# Side-chain replacements in a minibinder against a Clostridioides difficile protein

The target is a DUF4116 domain-containing protein from Clostridioides difficile.

Target sequence: MNNYDIDLEMVKENGMDIVFIEEQTEEICLIAVGENGMALQYVENQTNKICLEAIRQNPMSLRDVIKQTYIMCLEAVRKKRISS

Starting binder sequence: DEDDEEDARLGPPPPEEEARAEKFKPVVKKASKVAKRLIRKLIAKRGLHDPVVKAAAKRMIKLAGQAKRFRMVMLLKRVRAKVRKLAAKVAALL

Here is the predicted structure of the unmutated complex.
Amino acid sequence: MNNYDIDLEMVKENGMDIVFIEEQTEEICLIAVGENGMALQYVENQTNKICLEAIRQNPMSLRDVIKQTYIMCLEAVRKKRISS
Amino acid sequence: DEDDEEDARLGPPPPEEEARAEKFKPVVKKASKVAKRLIRKLIAKRGLHDPVVKAAAKRMIKLAGQAKRFRMVMLLKRVRAKVRKLAAKVAALL
């Protein structure tokens, strides 16, 4: 098992373990925020795709988005309406 | 956590205090980098499921969150001190 596979296992088990990942690939970030949207606060390169994945997991993740977009805000509102 | 409760009680600081806190955050980030690297070494040595490793990781994740949220230098200095303590404990286990 190489270091990348270890990183994948870490974030699959606990998305917040992205804190310990030096090389944050898109794949690792997506897995981390998909497991726990609050992991978004530790993502260094917040692409739109990663932010939307975090918001779909937990709409409160919108508050951790550095550069919010209209689409992200719409997704957060959609998720809050569905959960309520 | 007493520091989380104090942060909540204090609310937003005056702009000048918040500016000082933002200038101090890189100091906390530097200490956090050291602790994170030591914990990653401990994970490699003992495995991700070791209870001591899990406790150290959980504590570092909490401290990293506080370092991002806190807006008072006083609270950030406490976070830095706790990060340095954690780093020392982890280093002793390596």

All structures and binding outcomes described here come from computational prediction, not from measurement.

## M60Y

Binder M60, in helix 3, packs against target F20. Replacing it with tyrosine is predicted to impair binding. The variant has no reliable placement on the target, perhaps because a rigid ring cannot fit where flexible methionine does. The starting design remains the parent sequence.

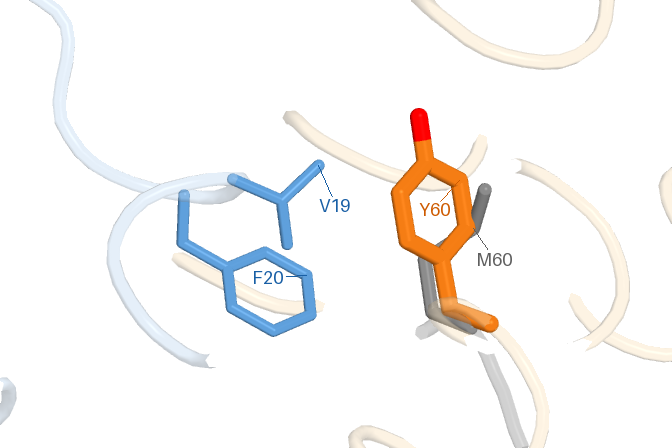
M60Y beside target V19 and F20, with the old side chain gray, the new one orange and target residues blue. Each close-up shows one of several predicted models, with close polar atoms joined by dashes; a bond that most other predictions lack is treated as absent in the text.

## M60I

The same methionine against target F20 now becomes isoleucine. Predicted affinity falls sharply, and the binder's position becomes uncertain. Isoleucine is also hydrophobic but branches near the backbone, so shape probably matters here. M60 stays.

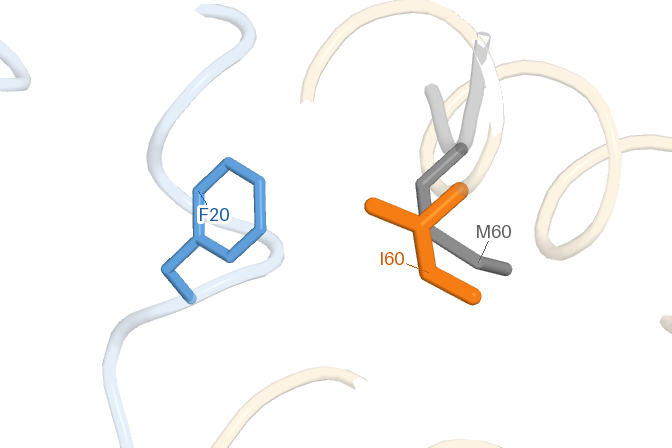
M60I next to target F20.

## K36E

In helix 2, binder K36 lies against target V19 and F20. Glutamate here is expected to reduce affinity greatly, and no dependable complex emerges. Lysine's long hydrocarbon stem may cover these residues in a way that a shorter, acidic chain cannot. The parent sequence is unchanged.

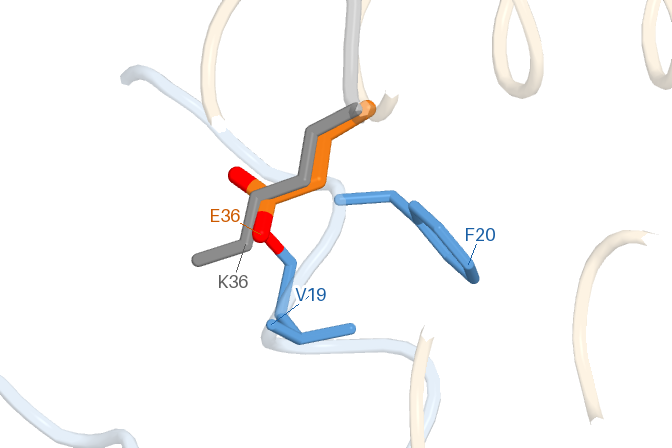
K36E with target V19 and F20.

## K36Y+L48H+H49D

Besides K36 on target V19 and F20, this variant alters two binder loop residues: L48, which rests on target M10, and H49, which grazes target E13. It is predicted to bind more weakly and is set aside. Its docking is unresolved. An aspartate near E13 could be repelled, but the replacements cannot be judged separately.

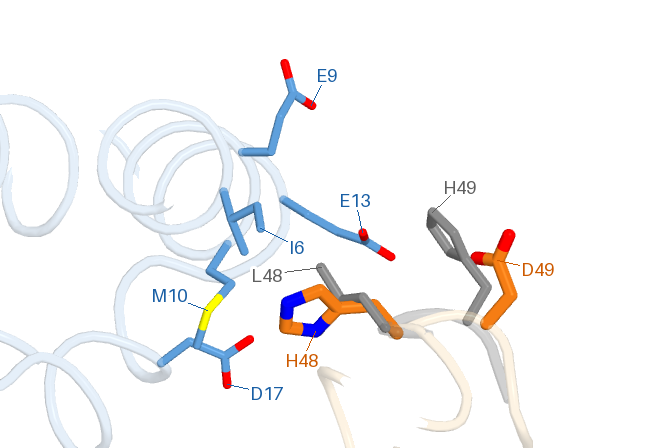
L48H and H49D overlaid on the parent pose, near target I6, E9, M10, E13 and D17.

## R40M

Binder R40, in helix 2, forms a salt bridge with target D7 and a hydrogen bond to the backbone of target F20. With methionine, predicted affinity decreases and the binding mode is uncertain. A methionine side chain can supply neither interaction, which probably explains the loss. Arginine is retained.

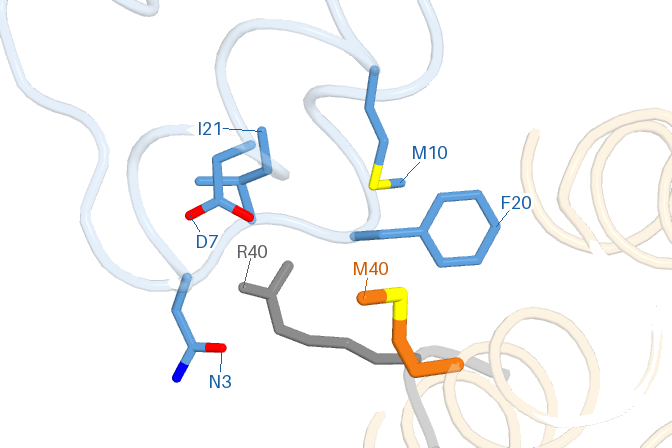
R40M among target N3, D7, M10, F20 and I21.

## K36I+R37T+I61M

Binder K36 covers target V19 and F20, while its neighbor R37 pairs with target E22. In helix 3, I61 packs on target M16, V19 and F20, and its backbone hydrogen-bonds to target Y42. The combined replacements are predicted to impair binding severely, leaving no trustworthy pose. Disturbed packing around F20 is plausible, though no single replacement can be blamed. None is kept.

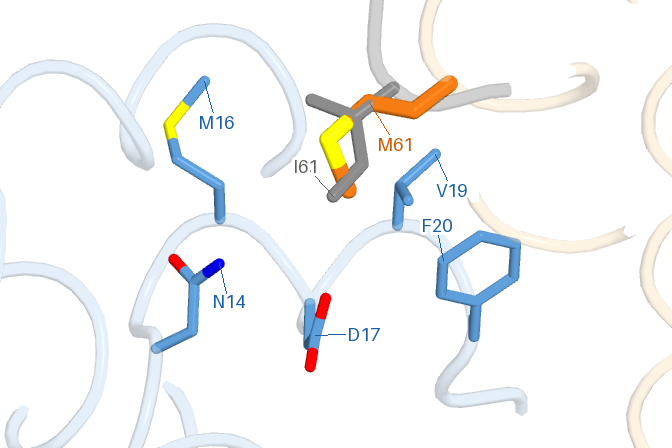
I61M near target N14, M16, D17, V19 and F20.

## L48Y+I61F+A64V

Three binder side chains grow: L48 on target M10, I61 on target M16, V19 and F20, and A64 on target Y42. Predicted affinity falls, and the variant is dropped. No clear docking arrangement is found; the added bulk may collectively crowd the interface.

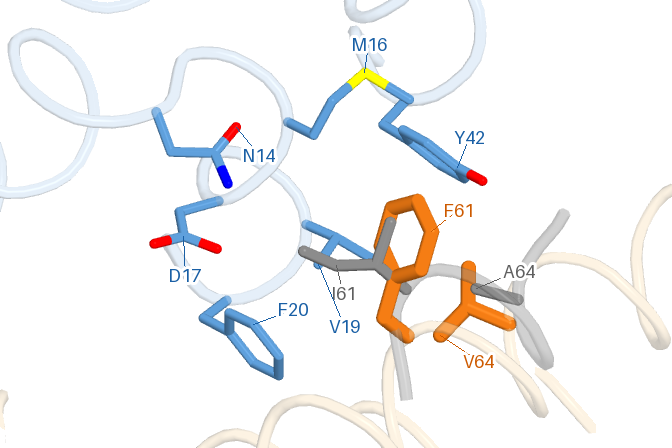
I61F and A64V with target N14, M16, D17, V19, F20 and Y42.

## K68F

Binder K68, in helix 3, packs against target Q41 and Y42 and hydrogen-bonds to the Q41 backbone. Phenylalanine is expected to reduce affinity. The complex is poorly defined, possibly because the ring lacks lysine's flexibility and hydrogen-bond donor. The parent sequence stands.

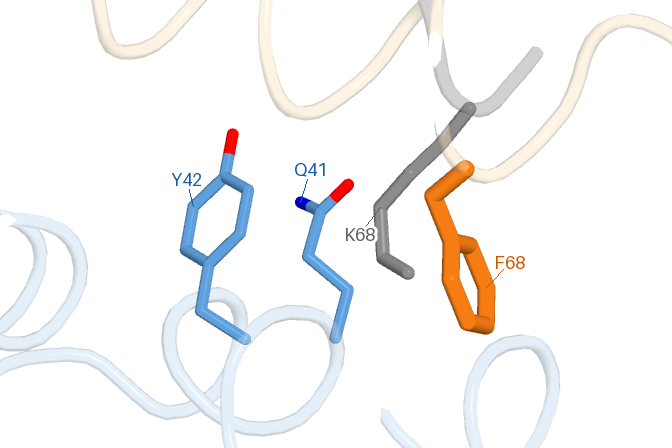
K68F beside target Q41 and Y42.

## K68S

Serine now takes the place of the lysine lying along target Q41 and Y42. This variant is predicted to bind more weakly, again without a credible pose. Serine is polar but short, so the two results suggest a need for both reach and a polar tip. K68 stays.

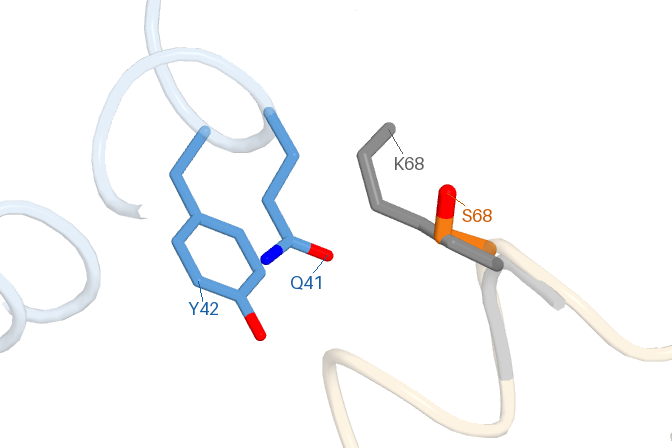
K68S beside target Q41 and Y42.

## R40E+L48I+M60F

In the parent sequence, R40 engages target D7 and the F20 backbone, L48 touches target M10, and M60 touches target F20. Predicted affinity decreases steeply with these replacements, and all are discarded. The binder cannot be placed reliably. Glutamate facing D7 may turn attraction into repulsion, although the other changes could also contribute.

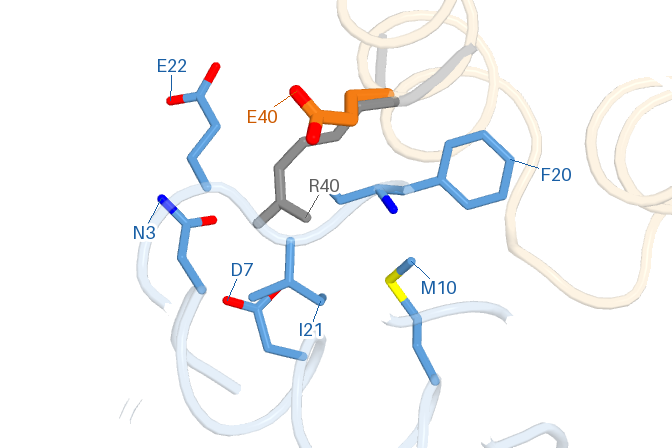
R40E superimposed on the parent pose, with target N3, D7, M10, F20, I21 and E22.

## R40L+L48H+K54L

This variant replaces R40, the partner of target D7 and F20, along with L48 on target M10 and helix 3 residue K54, which makes no lasting target contact. It is expected to reduce affinity substantially and yields no settled complex. Leucine, like methionine, cannot make arginine's polar interactions, though its share of the loss is unknown. The parent sequence is retained.

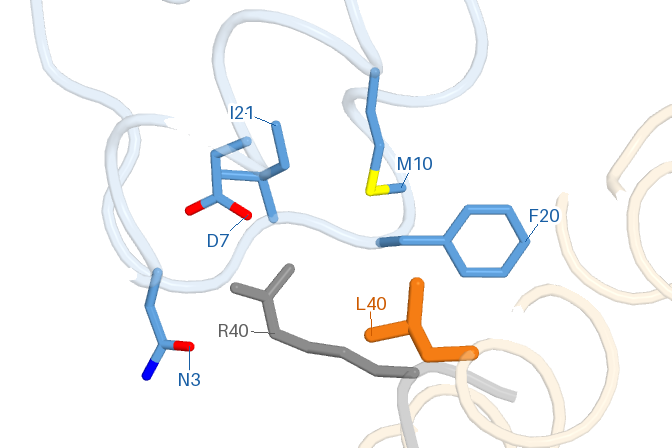
R40L among target N3, D7, M10, F20 and I21.

## K36W

Tryptophan replaces the binder lysine that rests on target V19 and F20. The change is predicted to impair binding heavily, with the docking left in doubt. Since acidic, branched and aromatic residues have all appeared here in variants with lower predicted affinity, the site may prefer a slender, positively charged chain. K36 remains.

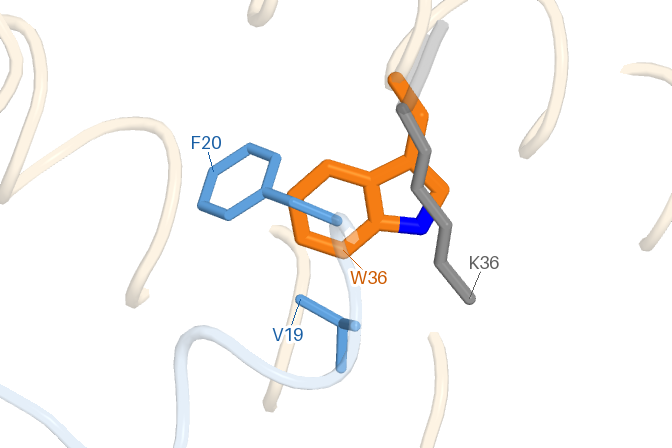
K36W with target V19 and F20.

## I39L

Binder I39, in helix 2, packs against target F20. With its isomer leucine, predicted affinity falls markedly and no convincing pose remains. Moving a single branch point may be enough to spoil the fit against the ring or within the binder. Isoleucine is kept.

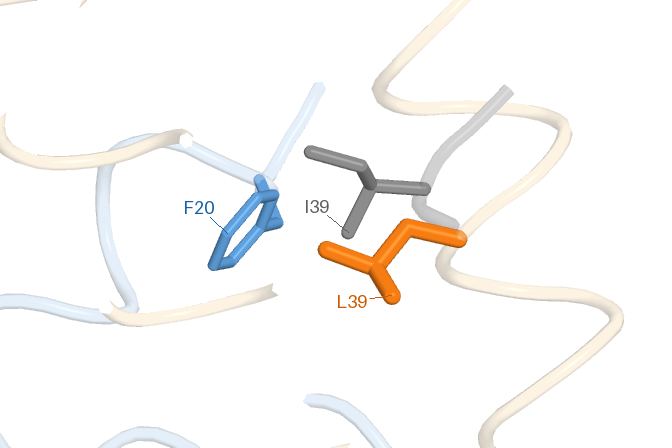
I39L next to target F20.

## R37Q

Binder R37 forms a salt bridge with target E22. Glutamine leaves predicted affinity essentially unchanged. Q37 only brushes E22, suggesting that the bridge contributes little, as is common for charge pairs exposed to water. The parent sequence keeps R37.

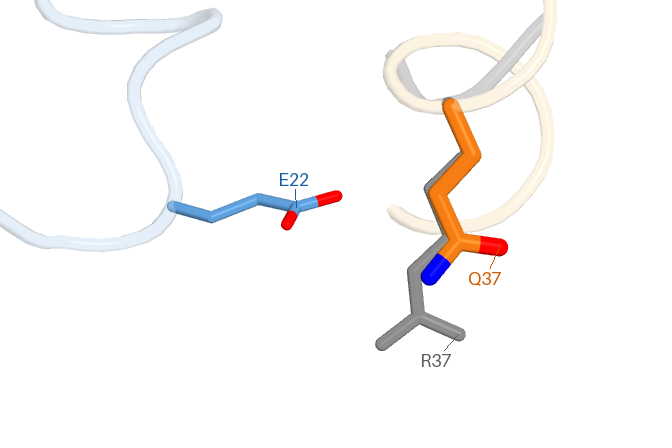
R37Q near target E22.

## A57R

Binder A57, in helix 3, presents its methyl group to target F20. Arginine here is predicted to improve binding greatly. R57 still packs on F20 and adds a salt bridge with target D17. Elsewhere, binder K36 gains a hydrogen bond to the target V19 backbone, while binder K68 loses its packing on target Y42.

Arginine probably suits this site because its stem can lie against the ring while its charged tip reaches the nearby acid. This variant becomes the parent sequence.

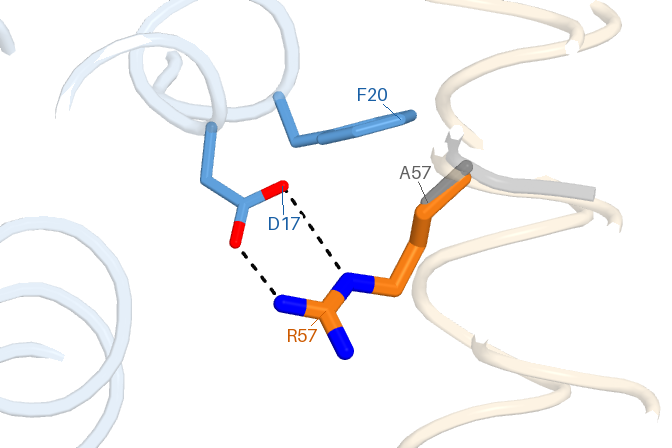
A57R with target D17 and F20.

## A31D+S32A+D50N

Binder A31 and S32 lie in helix 2 and D50 in the loop, and none touches the target consistently. Replacing them in the A57R parent sequence is expected to enhance affinity. The new residues also lack stable target contacts, so direct interactions do not explain the gain. An effect on helix or loop conformation is possible, but no replacement is tested alone. All three are carried forward.

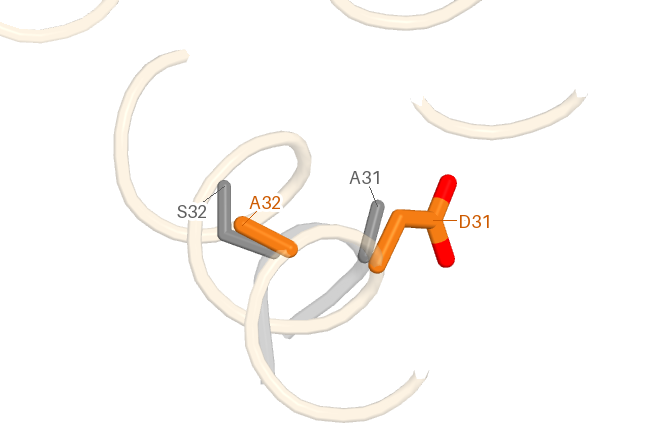
A31D and S32A, with no target residue close enough to be drawn.

## L48E+M60L+I61V

In the current parent sequence, L48 packs on target E9 and M10, M60 on target F20, and I61 on target M16, D17 and F20. The variant is predicted to bind far more weakly and is not adopted. Its placement is unreliable. Glutamate may be repelled by E9, and the shorter side chains may leave gaps around F20, but these effects cannot be separated.

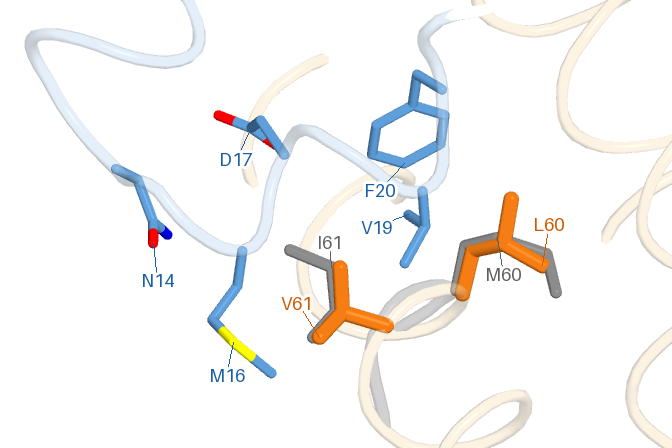
I61V and M60L laid onto the parent pose, near target N14, M16, D17, V19 and F20.

## The resulting design

The best design overall carries A31D+S32A+D50N+A57R. It is predicted to bind far more tightly than the starting design, and its interface is modelled with confidence.

Final binder sequence: DEDDEEDARLGPPPPEEEARAEKFKPVVKKDAKVAKRLIRKLIAKRGLHNPVVKAARKRMIKLAGQAKRFRMVMLLKRVRAKVRKLAAKVAALL

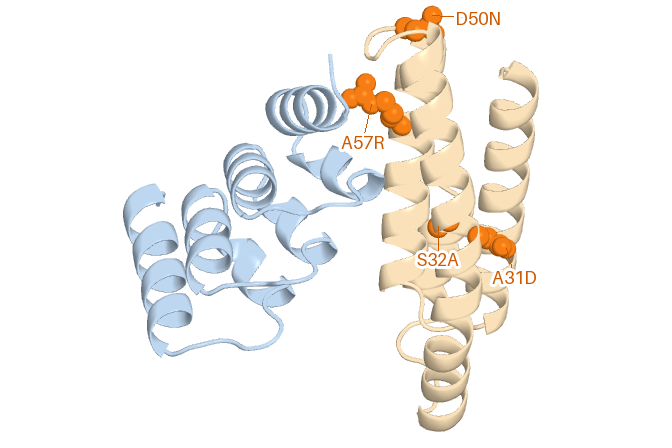
The whole final complex, with the target pale blue, the binder pale orange and side chains that differ from the start as orange spheres.

## What this target wants from a binder

The predictions favor a closely fitted hydrophobic surround for target F20, supplied by binder I39, M60 and I61 together with the stems of K36 and R57. Shape appears critical: even I39L and M60I carry large predicted penalties. I61 changes only in combinations, so its requirements are less certain.

Around this patch, the predictions favor long, positively charged side chains. Binder R57 pairs with target D17, R40 engages target D7 and the F20 backbone, and K36 hydrogen-bonds to the target V19 backbone. Binder K68, against target Q41, is preferred to phenylalanine or serine. Not every salt bridge matters equally, since R37, opposite target E22, tolerates glutamine.

At the edges of the final model, binder I43 and L48 cover target M10, H49 hydrogen-bonds to target E9 and E13, and the G65 backbone hydrogen-bonds to target Y42, although none of these positions is tested alone. Away from the target, D31, A32 and N50 are favored as a set.

The predictions argue against aromatic rings at binder positions 36, 60 and 68, glutamate at 36, loss of arginine at 40, and seemingly conservative hydrophobic swaps beside target F20. Acidic residues facing target D7, E9 or E13 also look unfavorable, though that evidence comes only from combined replacements.